Nanobody design against ApaG

The target was the Co2+/Mg2+ efflux protein ApaG from Lewinella, possibly a single domain of it: MPTLITQDIKIMVQARYEPAHSMPVQQQYIFSYRVKIENLGRETVQLLRRHWVITDGLGHVREVEGDGVIGQQPVIAPGEQHQYDSWSPLATPLGHMEGAYLMRSVDTQATFQVRIPRFELQASTIDN

The starting binder was a nanobody, numbered sequentially like the target rather than by an antibody scheme: EVQLVESGGGLVQAGGSLRLSCVASGIILRNIIMAWYRQPPGNERDWVATIFHDGTLYADSVKGRFTVSRDNAKNTLYLQMNSLEPEDTATYYCWDHWDDIWGQGTLVTVSS

Folding the sequences together gives this model.
């Protein structure tokens, strides 16, 4: 399971191919992913922004940046966790994602980036 | 611990309507991908709909008749079923896609 810790913030990500929502003949491959964000530190943090770098199997890169995650800027106290699901389309059956969150310590107002580990996007292998 | 409890099933005449509920505990429904499935008697589970934070997808067989909605304050997922047909007879389940957790199901019987 792809995992990184940055300044006591642990990020874990898992991805799955979604065949029921994909249209391979139209070069549309849908992947869902779950992010778990755990605060191992001593300060309360708030997730402010997300930045995703998405690379398909042909090497084409697109970026998604914006406020929050799924319309929220969660506040995560020491020892607490936030998790959410989202999805990403690819034009190819293989690719990967990586990125960062911009966090803020509620106590100090200092901002810092937390790395999201690279994770693979792989459409199911068809067995014969 | 995550639990999903469906309710609202019952016997209804063809052309009628029912609204199913799925109440969740131990997880925040707004944050996750949820789905409705149904299992007709003696058959496998069929996909009905999937709700994401920014949209909903429906199986062709239910488009225009079924609507999924969510009440975040009650942590409840709904399935509004209109223009019911006998072929809609099934046990309906809500499903936490990522955790692979199913509710116990609620039976819908559509009589002709």
């Amino acid at each position: 399971m792809p995992t990184l810790i940055t300044q006591d913030i642990k990020i874990m990500v898992q991805a799955r191919y979604e065949p029921a929502h994909s249209m391979p003949v139209q070069q549309q491959y849908i992947f869902s992913y779950r992010v778990k964000i755990e605060n191992l530190g001593r300060e309360t943090v708030q997730l402010l922004r997300r930045h995703w770098v998405i690379t398909d199997g042909l090497g084409h890169v697109r970026e998604v940046e914006g406020d929050g995650v799924i319309g929220q800027q969660p506040v995560i106290a020491p020892g607490e966790q936030h998790q959410y699901d989202s999805w990403s389309p690819l034009a190819t059956p293989l690719g990967h994602m990586e990125g960062a969150y911009l966090m803020r310590s509620v106590d100090t107002q200092a901002t810092f980036q937390v790395r999201i580990p690279r994770f693979e996007l792989q459409a199911s292998t068809i067995d014969n | 611990e995550v639990q999903l409890v469906e309710s609202g099933g019952g016997l209804v005449q063809a052309g009628g309507s029912l609204r199913l509920s799925c109440v969740a505990s131990g997880i925040i429904l707004r944050n996750i991908i949820m789905a409705w499935y149904r299992q007709p008697p003696g058959n496998e589970r069929d996909w009905v709909a999937t709700i994401f934070h920014d949209g909903t997808l429906y199986a062709d067989s239910v488009k225009g008749r079924f609507t999924v909605s969510r009440d975040n304050a009650k942590n409840t997922l709904y399935l509004q079923m209109n223009s019911l047909e006998p072929e809609d007879t099934a046990t309906y389940y809500c499903w936490d896609h990522w955790d692979d957790i199913w509710g116990q199901g609620t039976l819908v019987t559509v009589s002709s």

All structures and binding effects described here were predicted by computation, and none was measured.

The first candidate made the changes R30Y/I32V in CDR1. The binder's Arg30 had hydrogen-bonded to the target's Gln72 and Ile70 backbone, and its Ile32 had rested on the target's Asp85. Predicted binding stayed about level, so the starting design remained the parent, the best design so far on which each candidate was built. Tyr30 kept the backbone bond and lay against Ile70 and Gln72, while Val32 still met Asp85. Added ring contact may have offset the lost bond to Gln72.

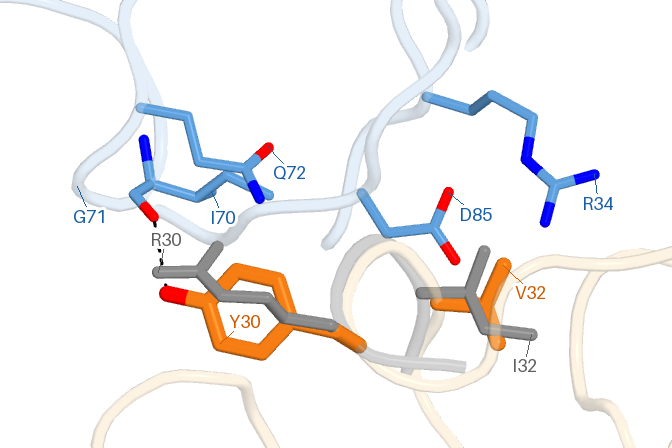
R30Y/I32V near the target's Ile70, Gln72 and Asp85, with old side chains in gray, new ones in orange and target residues in blue. The close-ups each come from a single predicted structure, whose polar contacts are dashed; some don't hold up in repeat predictions, and the text doesn't count them.

The next candidate carried H53Q/D96E. His53 in CDR2 had leaned on the target's Ile70, and Asp96 in CDR3 had only grazed its Arg34. Once these changes were introduced, the modelled interaction weakened, and they were discarded. Gln53 still reached Ile70. Glu96 formed a salt bridge with Arg34 but also approached the negative Asp85, and the binder's Trp98 lost its contacts with the target's Ser32 and Asp85. Either change could have been responsible.

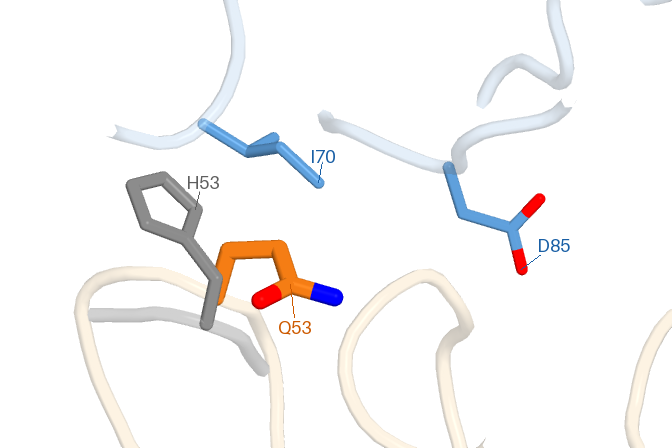
H53Q beside the target's Ile70 and Asp85.

I32L/D99Y replaced the binder's Ile32, which touched the target's Asp85, and Asp99 in CDR3, which formed a salt bridge with the target's Arg34. This pair greatly impaired predicted binding and was dropped. Leu32 kept the Asp85 contact, but Tyr99 only brushed Arg34 and Gln83, and the binder's Trp98 lost the same contacts as before. Removing a charge partner for Arg34 was a plausible cause, although the leucine may have contributed.

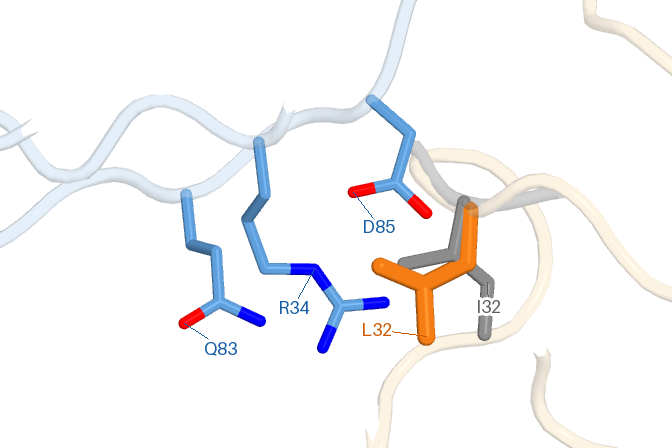
I32L with the target's Arg34, Gln83 and Asp85.

H97R altered a CDR3 histidine that had touched and hydrogen-bonded to the target's Glu18, with its backbone bonded to the target's Arg16. Given this change, predicted binding rose, and the candidate became the parent. Arg97 formed a salt bridge with Glu18. Arginine holds a full positive charge where histidine is mostly neutral, and that attraction apparently outweighed the nearby like charge of Arg16.

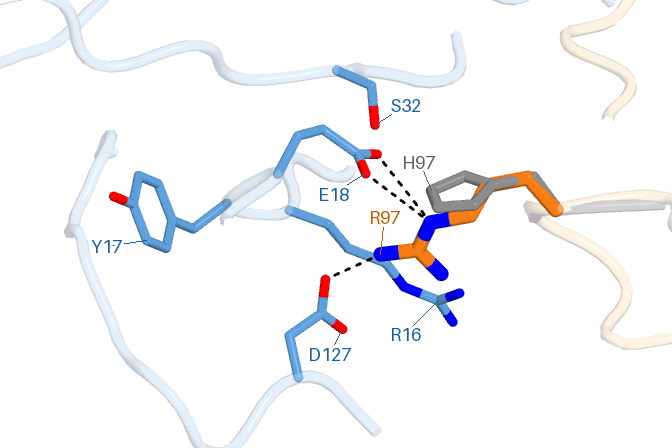
H97R among the target's Arg16, Tyr17 and Glu18.

W98Y changed the neighboring CDR3 tryptophan. It had lain across the target's Gln14, Ala15, Arg16, Ser32, Tyr33, Arg34 and Asp85, with hydrogen bonds to Arg16 and Ser32. With tyrosine in place, the computed interaction persisted essentially unaltered, and the parent stayed. Tyr98 covered the same patch except Ala15, and bonded to the backbones of Arg16, Ser32 and Tyr33 as well as the Ser32 side chain. Its extra polar contacts may have compensated for the smaller ring.

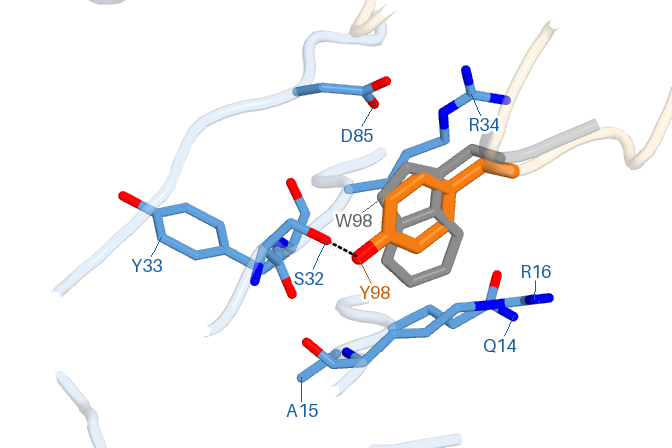
W98Y against the target's Gln14, Arg16, Ser32, Tyr33 and Arg34.

I32T/W98Y combined that replacement of the broadly packed Trp98 with a change to the binder's Ile32, which sat on the target's Asp85. The combination improved predicted binding and was carried forward. Tyr98 made much the same contacts as before, apart from Asp85, while Thr32 only skimmed the target's Arg34 and Asp85. Since W98Y alone had been neutral, the threonine seemed to make the difference, at least alongside Tyr98. A small polar residue may have suited these charged neighbors better than a hydrophobic one.

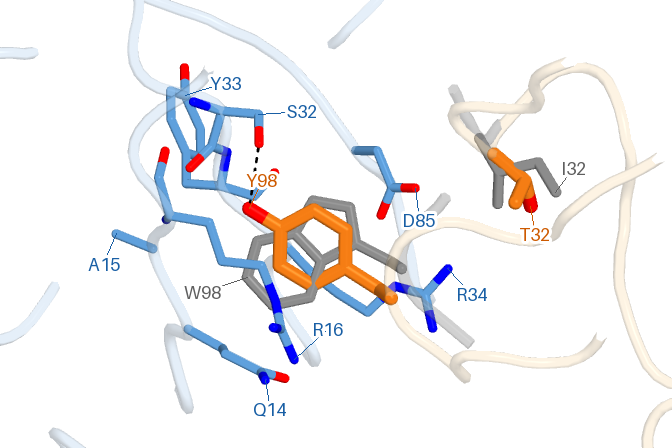
I32T/W98Y with the target's Arg16, Ser32, Tyr33, Arg34 and Asp85.

In T50H/R97D, the binder gave up Thr50 in CDR2, which touched and hydrogen-bonded to the target's His21, and Arg97, which paired with the target's Glu18 and lay against its Arg16. Predicted binding dropped sharply, and the parent was kept. No reliable bound arrangement emerged, so the new contacts were unknown. Aspartate could have repelled Glu18, and a bulkier histidine could have crowded His21.

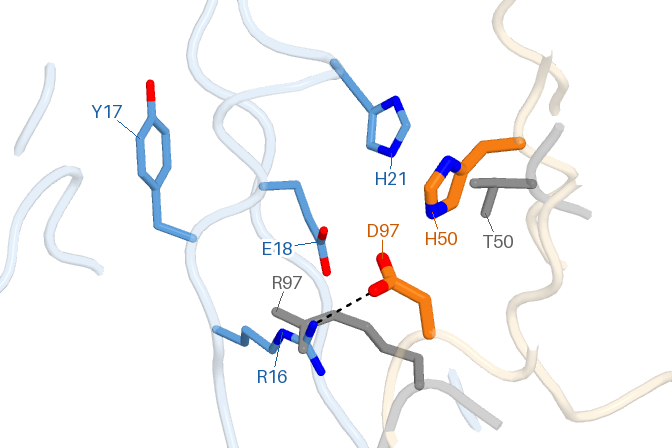
T50H/R97D near the target's Arg16, Glu18 and His21.

T50S/Y98D altered the same His21 partner, Thr50, together with the binder's Tyr98, which spanned the target's strands around Arg16 and Ser32. Once both changes were made, the modelled interaction weakened greatly, and they were set aside. Again the binder could not be placed with confidence. Serine lacks only a methyl group of threonine, whereas aspartate removes an entire aromatic ring, so Y98D was the likelier cause, though it was not tested alone.

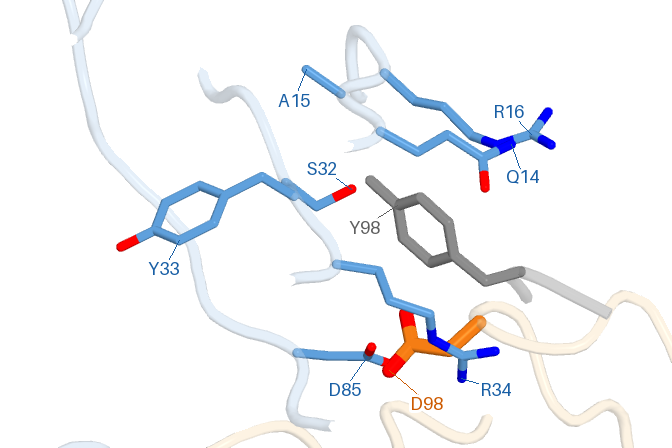
Y98D laid onto the parent's pose, with the target's Arg16, Ser32, Tyr33 and Arg34.

T32V/F52L replaced the binder's Thr32, in faint contact with the target's Arg34 and Asp85, and Phe52 in CDR2, which touched the target's His21 and Trp87. These changes impaired predicted binding and were not kept. Val32 rested on Asp85, Leu52 reached only Trp87, and the binder's Asn31 lost its bond to the target's Gln83 backbone. Both the return of a hydrophobic residue at 32 and the loss of a ring at 52 may have cost something.

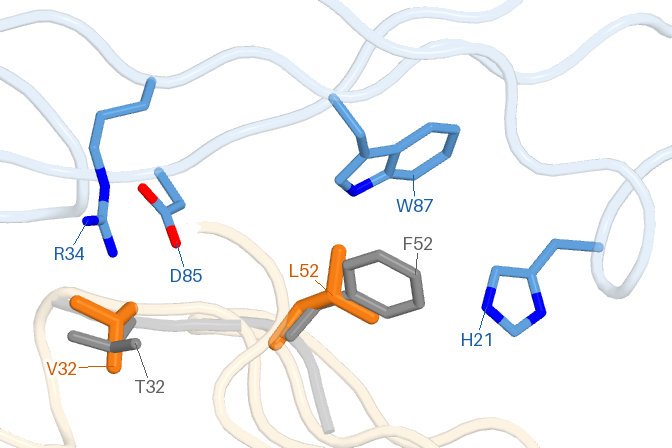
T32V/F52L with the target's His21, Arg34, Asp85 and Trp87.

I33Y enlarged a CDR1 residue that had touched the target's Asp85 and bonded to it through the backbone. Computed binding stayed level, leaving the parent in place. The binder's Tyr33 kept those contacts, reached the target's Ser32, and hydrogen-bonded to its Glu18 and His21. Meanwhile the binder's Phe52 exchanged contact with His21 for the target's Ser86, so the gains may have been offset.

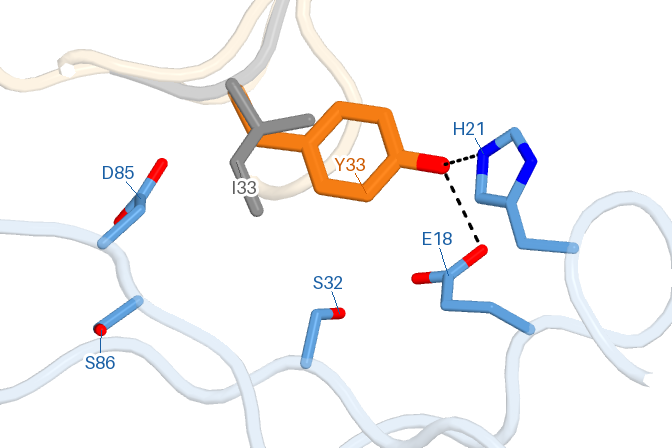
I33Y among the target's Glu18, His21, Ser32 and Asp85.

R97S/Y98W changed the binder's Arg97, the partner of the target's Glu18, and restored tryptophan in place of Tyr98 on the strands around the target's Ser32. With this pair, the predicted interaction weakened, and the parent stayed. Ser97 bonded to the target's Arg16 but no longer met Glu18. Trp98 covered the familiar patch without tyrosine's bonds to the target backbone. Because the two rings had earlier performed alike, the missing salt bridge was the likelier explanation.

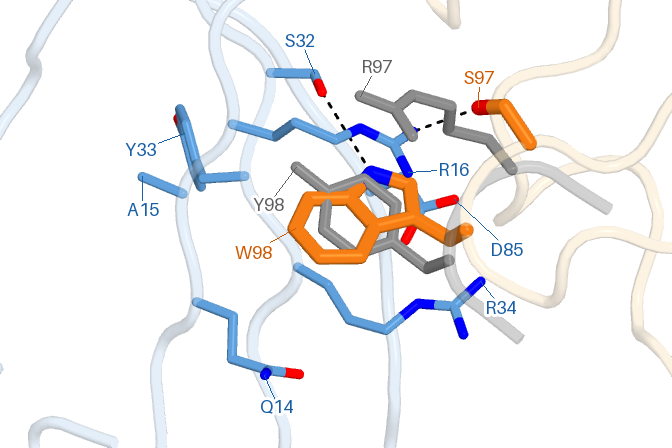
R97S/Y98W near the target's Arg16, Ser32, Tyr33 and Arg34.

H53M put methionine in place of the CDR2 histidine that leaned on the target's Ile70. It impaired predicted binding and was discarded. Met53 still touched Ile70, and the binder's Asn31 even gained a hydrogen bond to the target's Gln72, so the contacts did not explain the loss.

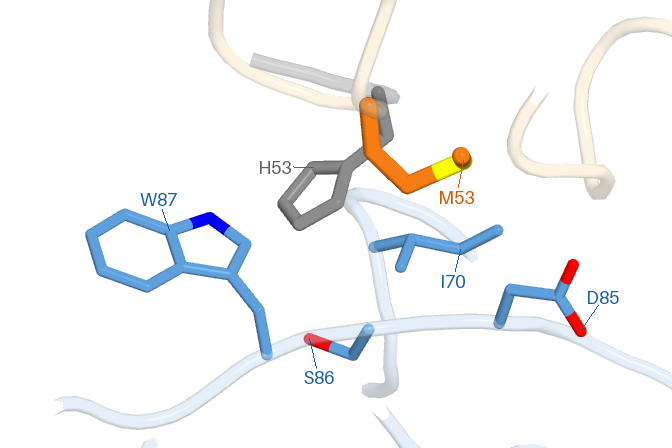
H53M beside the target's Ile70, Asp85, Ser86 and Trp87.

F52E placed an acid where the binder's Phe52 had met the target's His21 and Trp87. Given this single change, predicted binding fell steeply, and the parent was retained. The model found no dependable placement for the binder. A carboxylate is costly to remove from water, and it was probably a poor substitute for a nonpolar ring between two aromatic neighbors.

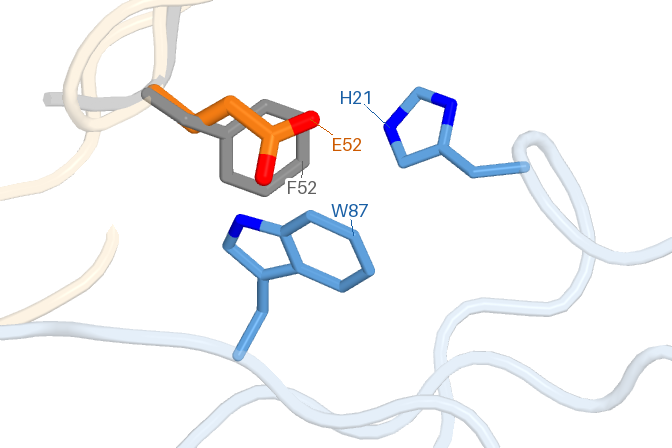
F52E laid onto the parent's pose, with the target's His21 and Trp87.

R97I/Y98W again replaced the binder's Arg97, salt-bridged to the target's Glu18, and Tyr98, bonded to the target's strand backbone. Once these changes were introduced, the computed interaction weakened, and they were dropped. Ile97 lay against the target's Arg16 and kept a backbone bond to it, while Trp98 filled its usual site. Like serine, isoleucine left Glu18 unpaired, which again suggested that the positive charge mattered.

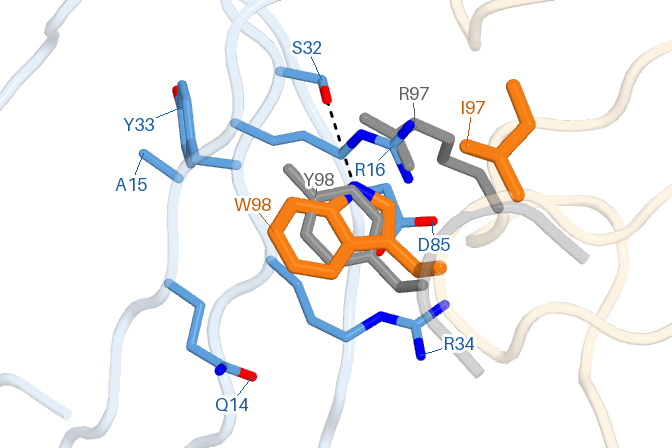
R97I/Y98W near the target's Arg16, Ser32, Arg34 and Asp85.

I33F changed the binder's Ile33, whose contacts were with the target's Asp85. It did not appreciably move predicted binding and was not adopted. Phe33 kept the backbone bond to Asp85 and extended to the target's Glu18, His21 and Ser32, while the binder's Phe52 lost touch with His21. As with tyrosine, the ring seemed to redistribute contact without a net benefit.

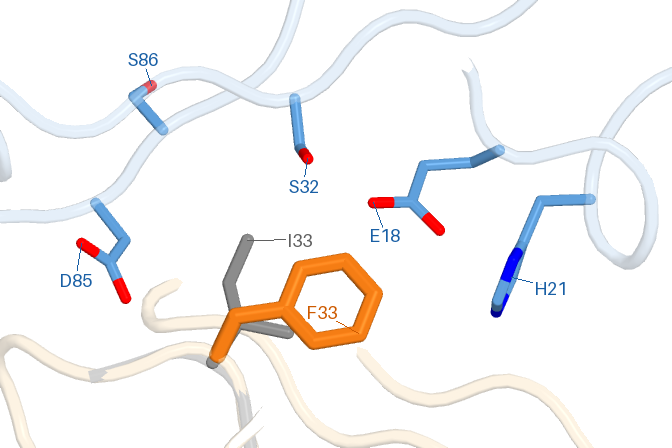
I33F among the target's Glu18, His21, Ser32 and Asp85.

R30M/H53T replaced the binder's Arg30, which in this parent simply rested on the target's Gln72, and His53, next to the target's Ile70. Modelled binding dropped, so the parent stayed. Met30 made only glancing contact with Ile70 and Gln72, and Thr53 still touched Ile70. Looser packing at 30 may have contributed, but glutamine, methionine and threonine at 53 had all appeared in poorer candidates, hinting at a preference for histidine.

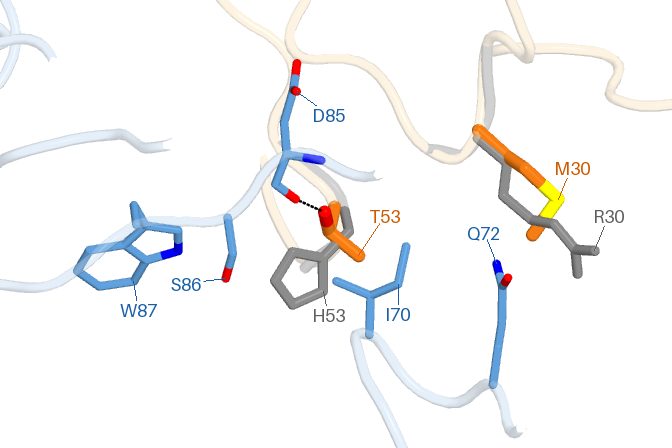
R30M/H53T with the target's Ile70, Gln72 and Trp87.

L57M changed a CDR2 leucine lying against the target's His21. With methionine there, the predicted interaction remained much the same, and the parent was kept. Met57 also met His21, and the binder's framework Trp47 gained contact with the target's Ala20. Either nonpolar side chain apparently served at this position.

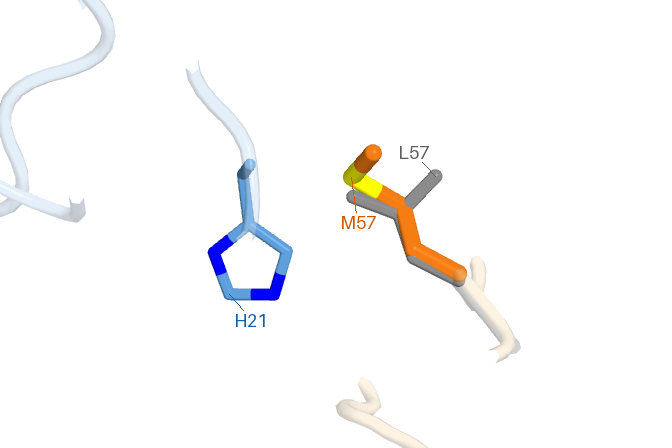
L57M beside the target's His21.

R30Y/T32D altered the binder's Arg30, resting on the target's Gln72, and Thr32, at the fringe of the target's Arg34 and Asp85. The pair improved predicted binding and became the new parent. Tyr30 lay against Ile70 and Gln72 and bonded to the Ile70 backbone. Asp32 formed a salt bridge with Arg34, despite the like charge of Asp85 nearby. R30Y had earlier been neutral in combination with I32V, which pointed tentatively to the aspartate, but neither change was isolated.

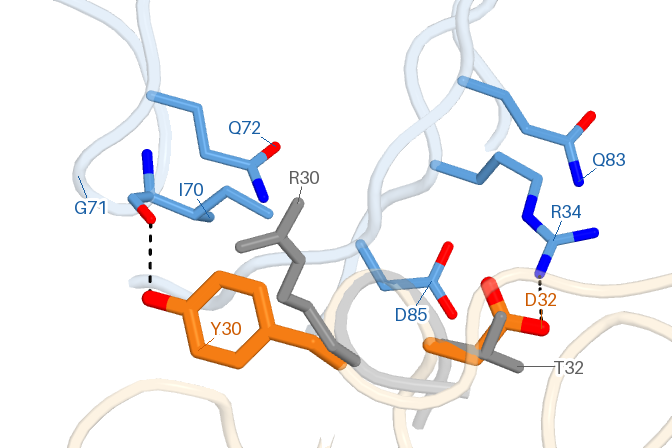
R30Y/T32D with the target's Arg34, Ile70, Gln72 and Asp85.

D32E/F52I lengthened the binder's acidic partner for the target's Arg34 and replaced Phe52, which touched the target's His21 and Trp87. Given these changes, predicted binding dropped heavily, and they were discarded. Glu32 kept the salt bridge and added a bond to the target's Gln83, still close to Asp85. Ile52 met the target's Ser86 and Trp87 but not His21, and the binder's Asp54 lost its hydrogen bond to Trp87. The other results at 52 made the missing ring a likely cause, without excluding a cost from glutamate.

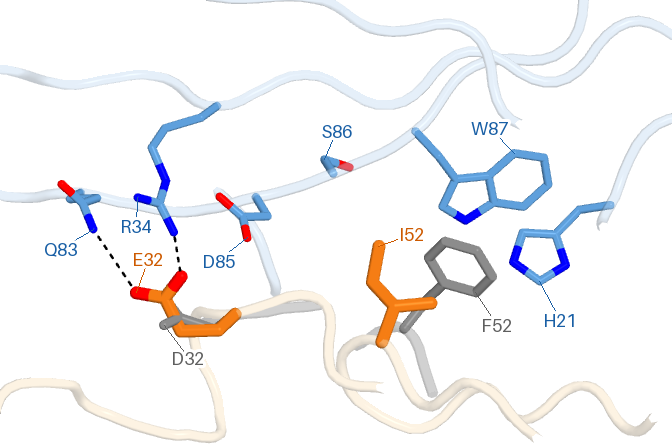
D32E/F52I with the target's His21, Arg34, Gln83, Asp85 and Trp87.

The best design overall carried R30Y/I32D/H97R/W98Y relative to the start. It had a confidently modelled interface and was predicted to bind far better than the starting nanobody.

Its sequence was: EVQLVESGGGLVQAGGSLRLSCVASGIILYNDIMAWYRQPPGNERDWVATIFHDGTLYADSVKGRFTVSRDNAKNTLYLQMNSLEPEDTATYYCWDRYDDIWGQGTLVTVSS

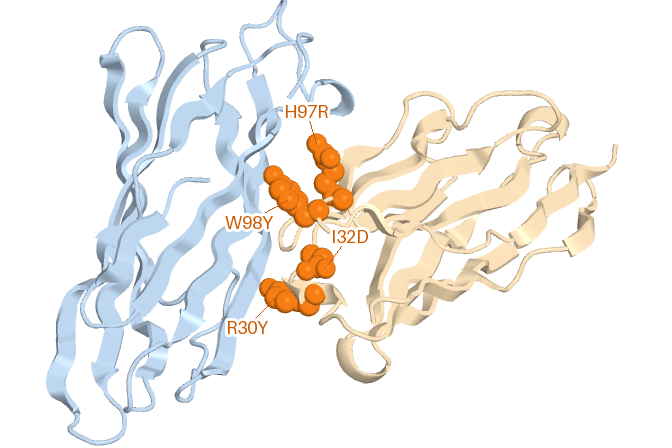
The final complex, with the target in pale blue, the binder in pale orange and side chains that differ from the start as orange spheres.

In CDR3, the predictions favored arginine at binder position 97 to pair with the target's Glu18, and an aromatic ring at 98, tyrosine or tryptophan, across the strands bearing the target's Arg16 and Ser32. They also favored acidic partners for the target's Arg34, supplied in the final design by the binder's Asp32, Asp96 and Asp99, even with the target's Asp85 close by.

In CDR2, the favored residues were Phe52 against the target's His21 and Trp87 and His53 beside its Ile70, with Thr50 and Asp54 retained as hydrogen-bond partners for His21 and Trp87. In CDR1, Tyr30 covered the target's Ile70 and Gln72, while the unvaried Asn31 bonded to the backbone of its Gln83 and Asp85. Binder position 33 tolerated isoleucine or an aromatic ring, and 57 accepted leucine or methionine.

The predictions argued against an acid at binder position 52 and against replacing His53 with methionine. Less directly, because the changes came in pairs, they disfavored aliphatic residues at 32 and 52, loss of the positive charge at 97 or the negative charge at 99, and aspartate in place of the ring at 98.